The target is an inhibitor I9 domain-containing protein from Fusarium oxysporum: MDATKQIHLIAEGNNRPSSRQNLCVFIRLKAGAPARAHSSYAIRTLIQEKLSAVSNKIRQVFQARSGWAVLTADSETGDFLVEKQAEWAAELGATTVETNK

The starting design is an 80-residue minibinder: SEINELIVAIVDVKEDGGSASPEERDELTSIRAELADAEDVEEAVRVARRGIRLLSRIAERGSPDAEEALRMLERYVRSR

The predicted pose of the binder on its target:
């Protein structure tokens, strides 16, 4: 990581157009977890029901081999989902909820 | 987080839908999922290169979203 880039990011804080760093939240599931058989709509609906503040902030939910990915409208929503995972993730049987890479 | 940016760009191409054929949309769906599953940079780069080839064809047909996604994937691969 270039130190100049790190300083630049800090200085620019929240003024940048929508940060893409935490837009996608990954829900990792065990093999055989019941949530693997859900529809994308069911996953979205469950999250929105548990966290009404994210209504209209979920752009897409799609399945991956490791579980589900939730694409949010902005990085604040992505961070919020991770922060509040205790309120929704256990119902899905999630082993890990993360916004990485 | 750079992977998240690539996923967003690919989703934008899929949501506009205008220039991608059904077969191309299926491949974009696969690329999106594989980026979400990538466990290391080497895997992500391999997937990104596949995306570059596909998006080049879509962008040639005048898709601004595909042009942007292509540029982002190329930057990702080049920076590695």
């Amino acid at each position: 990581m270039d130190a100049t880039k790190q300083i630049h990011l800090i200085a620019e804080g929240n003024n940048r157009p929508s940060s893409r760093q935490n837009l996608c939240v990954f829900i990792r599931l065990k093999a055989g977890a019941p949530a693997r058989a859900h529809s994308s709509y069911a996953i979205r609906t469950l999250i929105q029901e548990k966290l009404s503040a994210v209504s209209n902030k979920i752009r897409q939910v799609f399945q991956a081999r490791s579980g589900w990915a939730v694409l949010t409208a902005d990085s604040e929503t992505g961070d919020f989902l991770v922060e509040k995972q205790a309120e929704w993730a256990a119902e899905l049987g999630a082993t890990t909820v993360e916004t990485n890479k | 987080s750079e992977i998240n940016e690539l996923i967003v760009a690919i989703v934008d191409v899929k949501e506009d839908g205008g220039s991608a054929s059904p077969e191309e949309r299926d491949e974009l769906t696969s690329i999106r999922a594989e980026l979400a599953d990538a466990e290391d940079v080497e895997e992500a780069v391999r997937v990104a290169r596949r995306g570059i080839r596909l998006l080049s064809r879509i962008a040639e047909r005048g898709s601004p979203d595909a042009e942007e996604a292509l540029r982002m994937l190329e930057r990702y691969v080049r920076s590695r």

The site is a patch of strands bordered by loops. The strands present Cys24, Phe26, Phe62 and Leu71, with the polar Arg28, Arg59 and Gln60 alongside. One flanking loop includes Arg20 to Leu23, another carries Ala64 to Ser66, and the target's chain ends nearby at Lys101. The binder meets this surface mainly with its first two helices. All the structures and binding effects here are computed predictions, however plausible they look.

The first design has arginine in place of Glu68, on the binder's fourth helix, and predicted binding is weaker. The glutamate has no persistent contact with the target, and the variant cannot be placed with confidence. Contacts do not explain this, though a positive charge may be unwelcome near the target's Arg16 and Arg20.

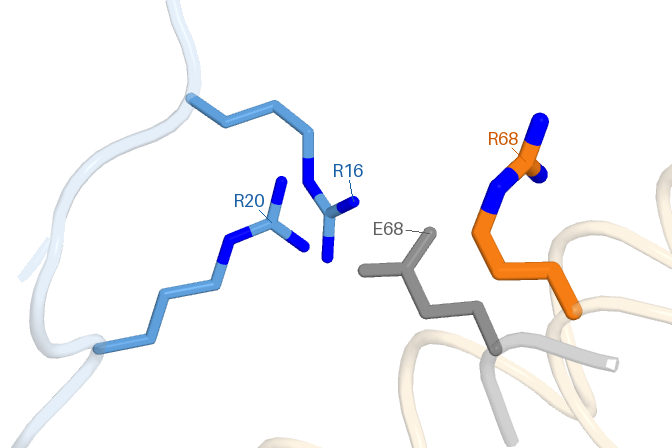
Arginine in place of Glu68 near target Arg16 and Arg20, with the old side chain gray, the new one orange and target residues blue. Each close-up shows one of several predicted models, with close polar atoms joined by dashes; only those that persist from model to model count as bonds in the text.

With leucine in place of Asn4, on the first helix, predicted binding is much weaker. The asparagine hydrogen-bonds to the backbone of target Gln21 and rests against Gln21 and Cys24. No reliable pose emerges for the mutant. Leucine is similar in size but cannot hydrogen-bond, so the loss probably reflects a need for a polar partner to the target's backbone.

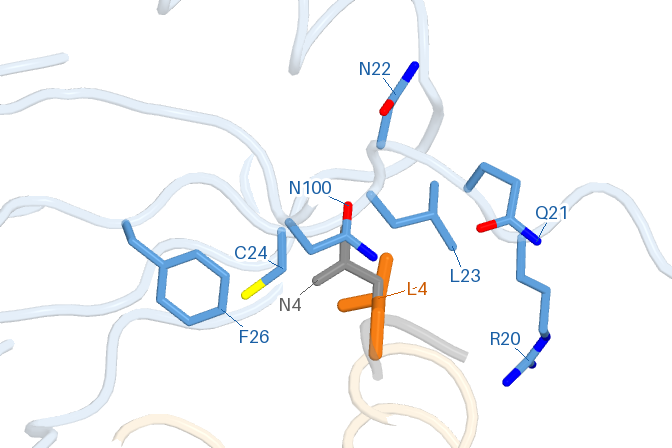
Leucine in place of Asn4, with target Arg20 to Cys24, Phe26 and Asn100.

Tyrosine in place of the neighboring Glu5 has a negative predicted effect. The glutamate lies against target Arg20, while the variant's position on the target is uncertain. An aromatic ring can stack on arginine, but a flexible acid seems to suit this spot better.

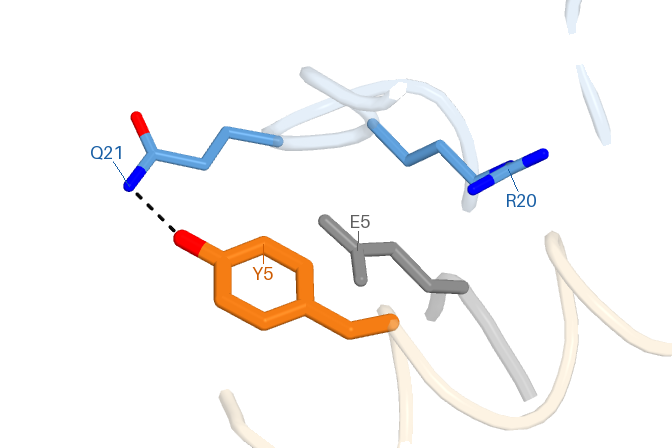
Tyrosine in place of Glu5, beside target Arg20 and Gln21.

Next comes isoleucine in place of Val8, a turn further along the helix, and predicted binding weakens. Valine touches target Leu23, and the isoleucine design finds no dependable pose. The mutation adds only one carbon, which suggests there is little spare room here.

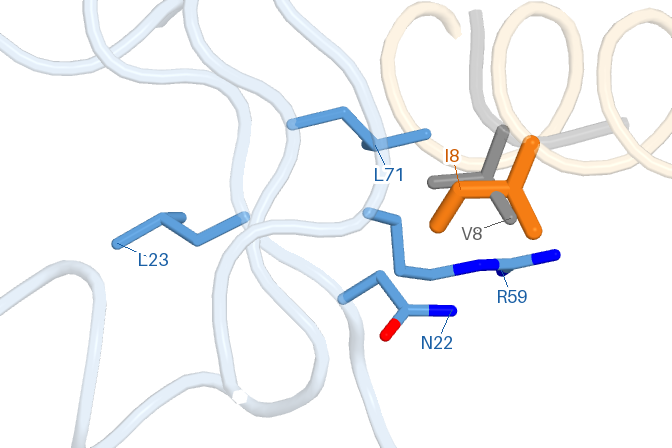
Isoleucine in place of Val8, with target Asn22, Leu23, Arg59 and Leu71.

For tyrosine in place of Asn4, the predicted effect is strongly negative, and the complex is poorly defined. Tyrosine does have a hydroxyl, but at the far end of a bulky ring, where it is unlikely to reproduce the short reach from asparagine to the backbone of target Gln21. Together with the leucine result, this argues for a compact polar side chain.

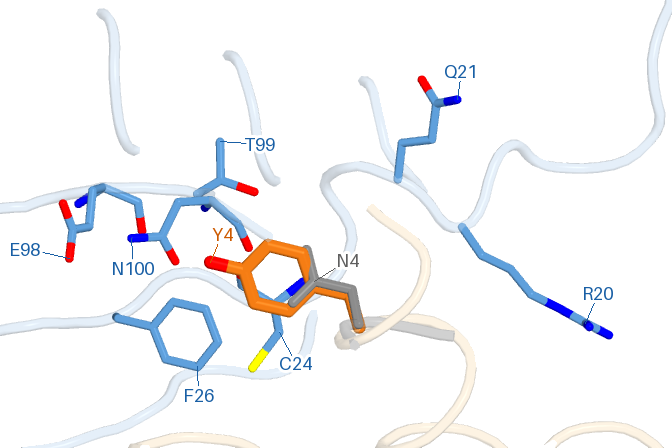
Tyrosine in place of Asn4, laid onto the earlier design's pose near target Arg20, Gln21, Cys24, Phe26 and Glu98 to Asn100.

On the second helix, leucine in place of Arg32 gives weaker predicted binding. Arginine does two jobs, hydrogen-bonding to target Gln60 and lying against Phe62. The variant has no trustworthy pose, but leucine could at best supply the nonpolar contact, which apparently is not enough.

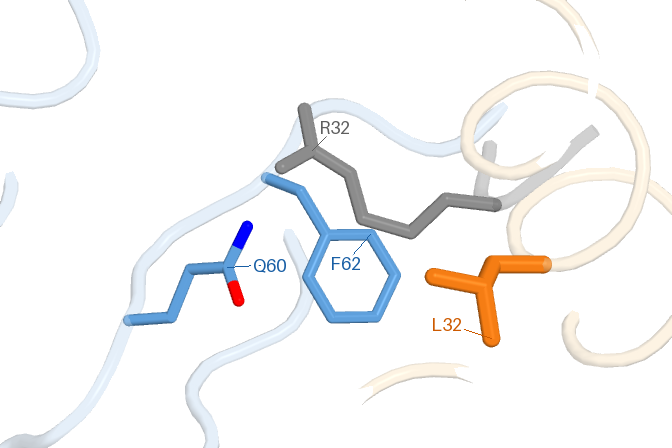
Leucine in place of Arg32, beside target Gln60 and Phe62.

The predicted effect of glutamate in place of Ala38 is negative. This residue sits in the loop after the second helix and only grazes target Lys101. One might expect an acid to pair with that lysine, but the model settles on no clear arrangement, and so faint an original contact leaves the cause open.

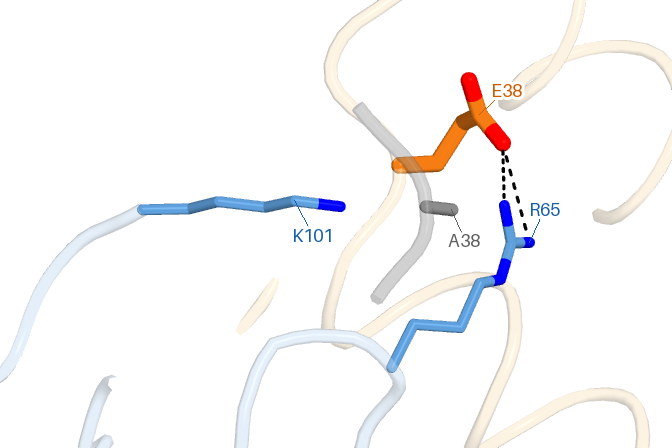
Glutamate in place of Ala38, with target Arg65 and Lys101.

Asparagine in place of Arg32 weakens predicted binding, and the pose is again uncertain. Asparagine can hydrogen-bond, but is probably too short to reach target Gln60 while covering Phe62. Neither polarity nor hydrophobicity alone seems to replace arginine, and the starting design remains the current lead.

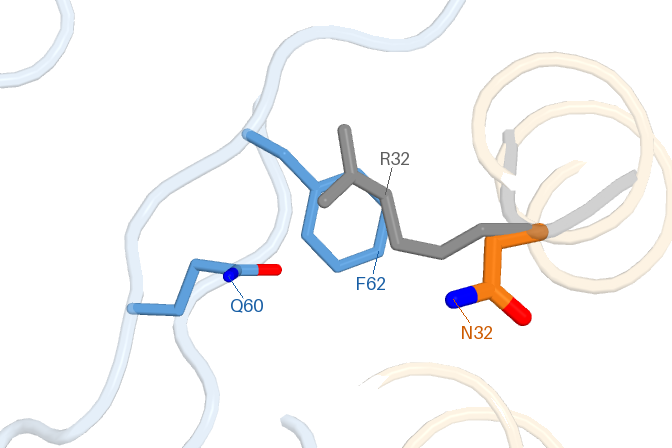
Asparagine in place of Arg32, laid onto the earlier design's pose beside target Gln60 and Phe62.

With alanine in place of Val11, on the first helix, predicted binding is much stronger. Valine sits against target Gln60 and Leu71, which alanine only brushes. Elsewhere, binder Ala33 gains a contact with target Ala64, and binder Asn4 loses its hydrogen bond to the Gln21 backbone, so that particular bond is dispensable. My reading is that the smaller side chain lets the two helices settle more comfortably on the strands, helped perhaps by alanine's preference for helices. This design becomes the current lead.

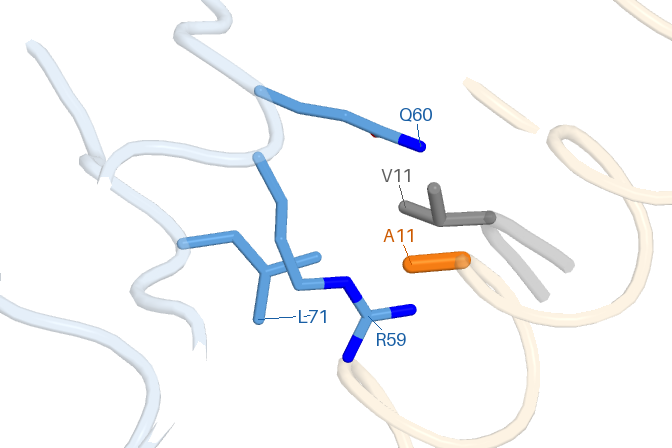
Alanine in place of Val11, with target Arg59, Gln60 and Leu71.

Glycine in place of Ala33, on the second helix, has a negative predicted effect. The alanine methyl meets target Ala64, whereas glycine makes only glancing contact with Phe62, Gln63 and Ala64. The mutation likely costs both a small hydrophobic contact and some helix stability.

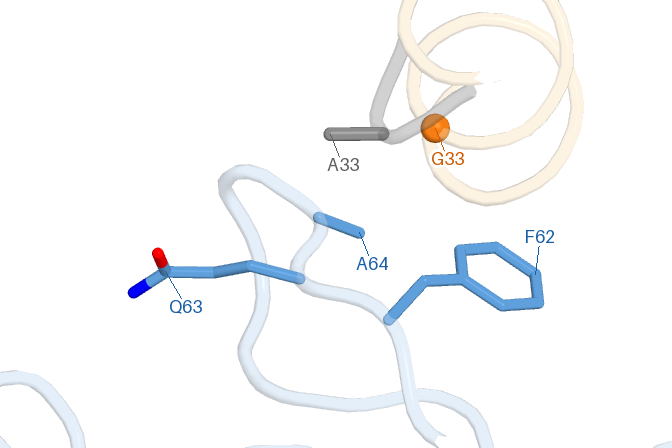
Glycine in place of Ala33, facing target Phe62, Gln63 and Ala64.

Predicted binding is stronger with aspartate in place of Glu34, next door. Neither acid has a lasting contact with the target, and the one contact gained is on the other helix, between binder Ala9 and target Arg20. The effect looks indirect, and the contacts do not really account for it. Asp34 joins Ala11 in the current lead.

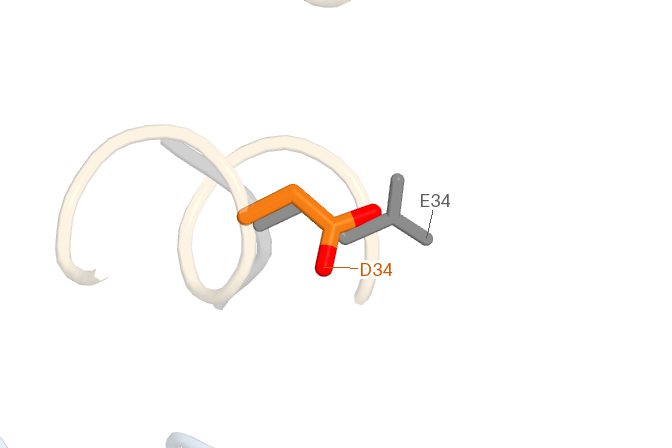
Aspartate in place of Glu34, with no target residue close enough to draw.

Arginine in place of Glu42, on the third helix, leaves predicted binding essentially unchanged. Neither side chain engages the target, so the charge reversal is presumably too remote to matter. The current lead keeps its glutamate.

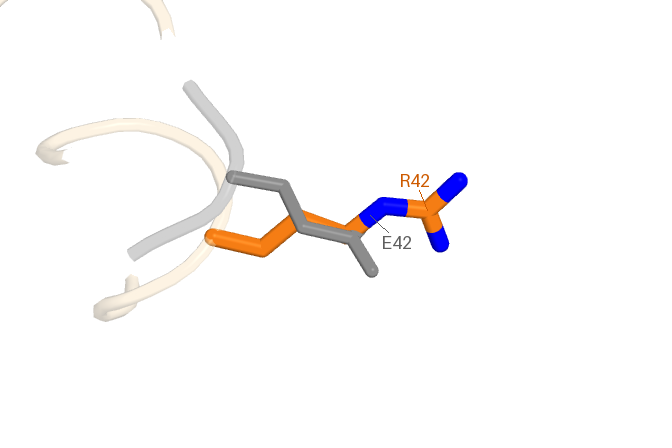
Arginine in place of Glu42, with no target residue close enough to draw.

Leucine in place of Val8 makes predicted binding much weaker. In the current lead, valine nestles among target Arg20, Leu23 and Leu71, and with leucine the binder cannot be docked convincingly. As with isoleucine, extra bulk probably crowds the spot. The larger penalty might reflect leucine branching further from the backbone, though the two were compared with different leads.

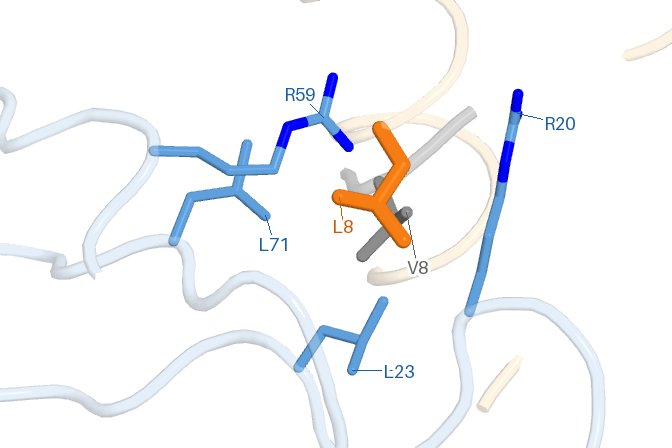
Leucine in place of Val8, among target Arg20, Leu23, Arg59 and Leu71.

Putting leucine in place of Ala9, also on the first helix, has a negative predicted effect. Alanine sits against target Arg20, but the larger leucine hardly reaches it. Arg20 also loses a salt bridge with binder Asp12 and a contact with binder Met72, while binder Glu5 picks up a hydrogen bond and contact with target Gln21. Leucine appears to displace the arginine without enough in return.

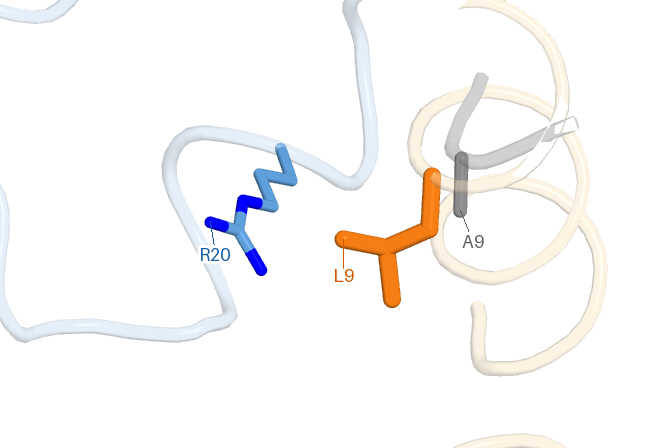
Leucine in place of Ala9, beside target Arg20.

With threonine in place of Val8, the predicted effect is strongly positive. Valine offers only nonpolar contact with target Arg20, Leu23 and Leu71. Threonine has nearly the same shape, but exchanges a methyl for a hydroxyl. It hydrogen-bonds to the backbone at both Gln21 and Leu23 and lies against those two residues. The likely lesson is that this tight space is lined by backbone groups that need a polar partner, which none of the three hydrocarbon side chains can provide.

The surrounding contacts shift too. The backbone of binder Ser1 bonds to target Asn22, and binder Asn4 bonds to the Leu23 backbone and meets Phe26. Binder Ala9 and Asp12 lose their contact and salt bridge, respectively, with Arg20, and the salt bridge from binder Glu15 to target Arg59 goes as well. The new hydrogen bonds seem to outweigh those losses, and Thr8 enters the current lead.

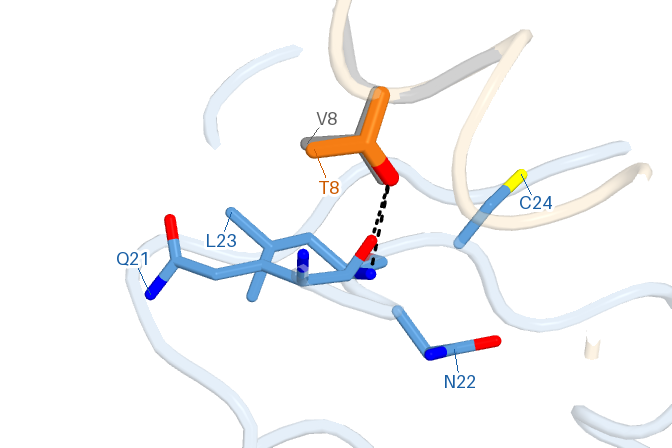
Threonine in place of Val8 beside target Gln21 to Cys24, with the old binder laid onto the new pose.

Alanine in place of Glu68 has a neutral predicted effect. In the current lead the glutamate just skims target Arg16 and Ser19, and alanine has no stable contact. Binder Glu5 gains a hydrogen bond to target Asn22, with no evident benefit. The acid at 68 appears to contribute little, and the mutation is not kept.

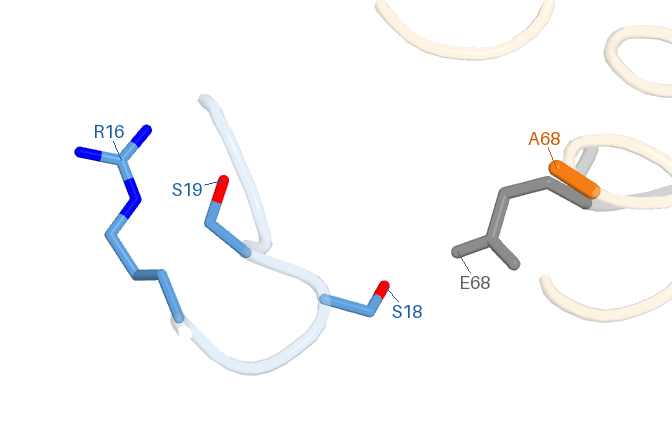
Alanine in place of Glu68, near target Arg16, Ser18 and Ser19.

With proline in place of Glu68, predicted binding stays about the same. A marginal touch on target Ser18 replaces the marginal ones on Arg16 and Ser19. Proline often disrupts helices, so its tolerance suggests that the interface asks little of this position, although arginine was penalized here. The current lead stands.

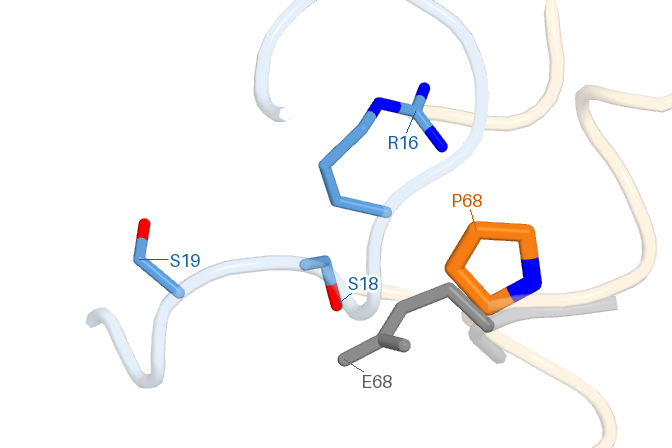
Proline in place of Glu68, near target Arg16, Ser18 and Ser19.

Tryptophan in place of Arg32 yields much weaker predicted binding. Arginine still bonds to target Gln60 and covers Phe62, whereas the variant has no well-defined pose. An indole might seem a good partner for phenylalanine, but it is broad and rigid, and probably cannot fit where the slender arginine serves both residues.

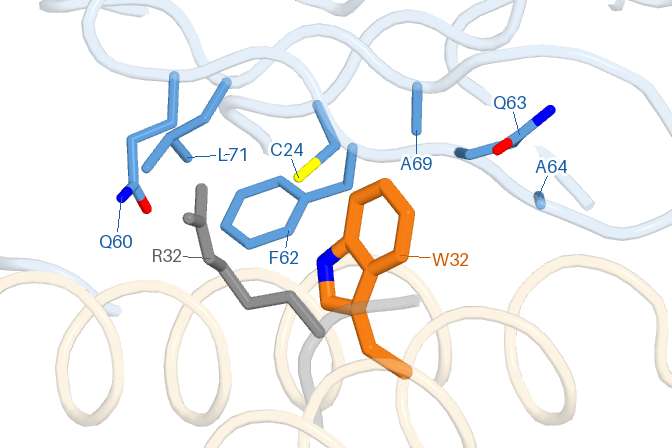
Tryptophan in place of Arg32, with target Cys24, Gln60, Phe62 to Ala64, Ala69 and Leu71.

For lysine in place of Ala11, the predicted effect is strongly negative. Alanine now rests on target Leu71, and the lysine design cannot be positioned reliably. A long, charged side chain would have to fit against that leucine and near the like-charged Arg59. Since even valine does worse than alanine, limited space is the simplest explanation, with charge perhaps adding to it.

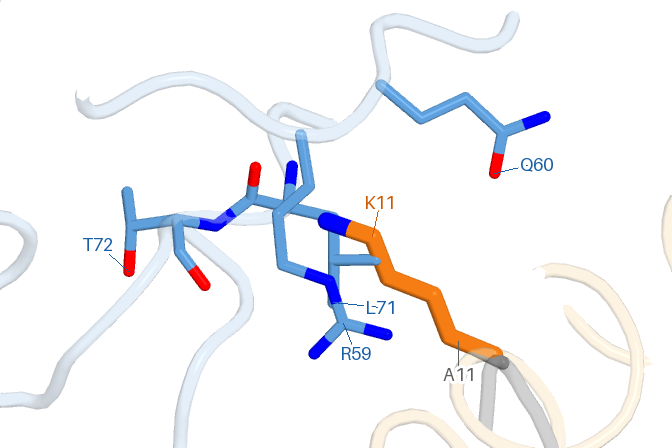
Lysine in place of Ala11, laid onto the earlier design's pose near target Arg59, Gln60, Leu71 and Thr72.

The best design overall therefore carries Thr8, Ala11 and Asp34. Its modelled interface is confidently placed, and its predicted binding is much stronger than that of the starting design.

Its sequence is: SEINELITAIADVKEDGGSASPEERDELTSIRADLADAEDVEEAVRVARRGIRLLSRIAERGSPDAEEALRMLERYVRSR

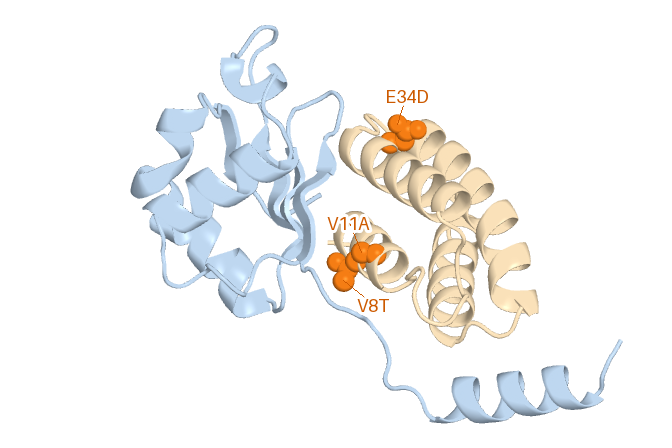
The final complex, with the target pale blue, the binder pale orange and the side chains that differ from the start as orange spheres.

For this target, the predictions favor a close-fitting first helix with compact polar side chains facing the exposed backbone from Gln21 to Cys24. Threonine suits binder position 8, and asparagine suits position 4, where it finally bonds to the backbone of target Leu23, Cys24 and Thr99. Position 11 favors alanine over target Leu71. On the second helix, position 32 favors arginine spanning Gln60 and Phe62, and position 33 an alanine methyl against Phe62 and Ala64. Aspartate is preferred at 34, for unclear reasons.

Around these, binder Ile7 and Ala36 cover target Phe26, and acids meet the target's arginines: Glu5 pairs with Arg20, Asp12 with Arg59, Asp37 with Arg28 and Arg65, and Glu43 with Arg65. Of those residues only Glu5 was mutated, so the roles of the others rest on the modelled structure alone. The predictions argue against larger hydrophobic side chains at 4, 5, 8 and 9, lysine at 11, leucine, asparagine or tryptophan at 32, glycine at 33, glutamate at 38 and arginine at 68. At this site they favor close fit and well-placed hydrogen bonds over added bulk.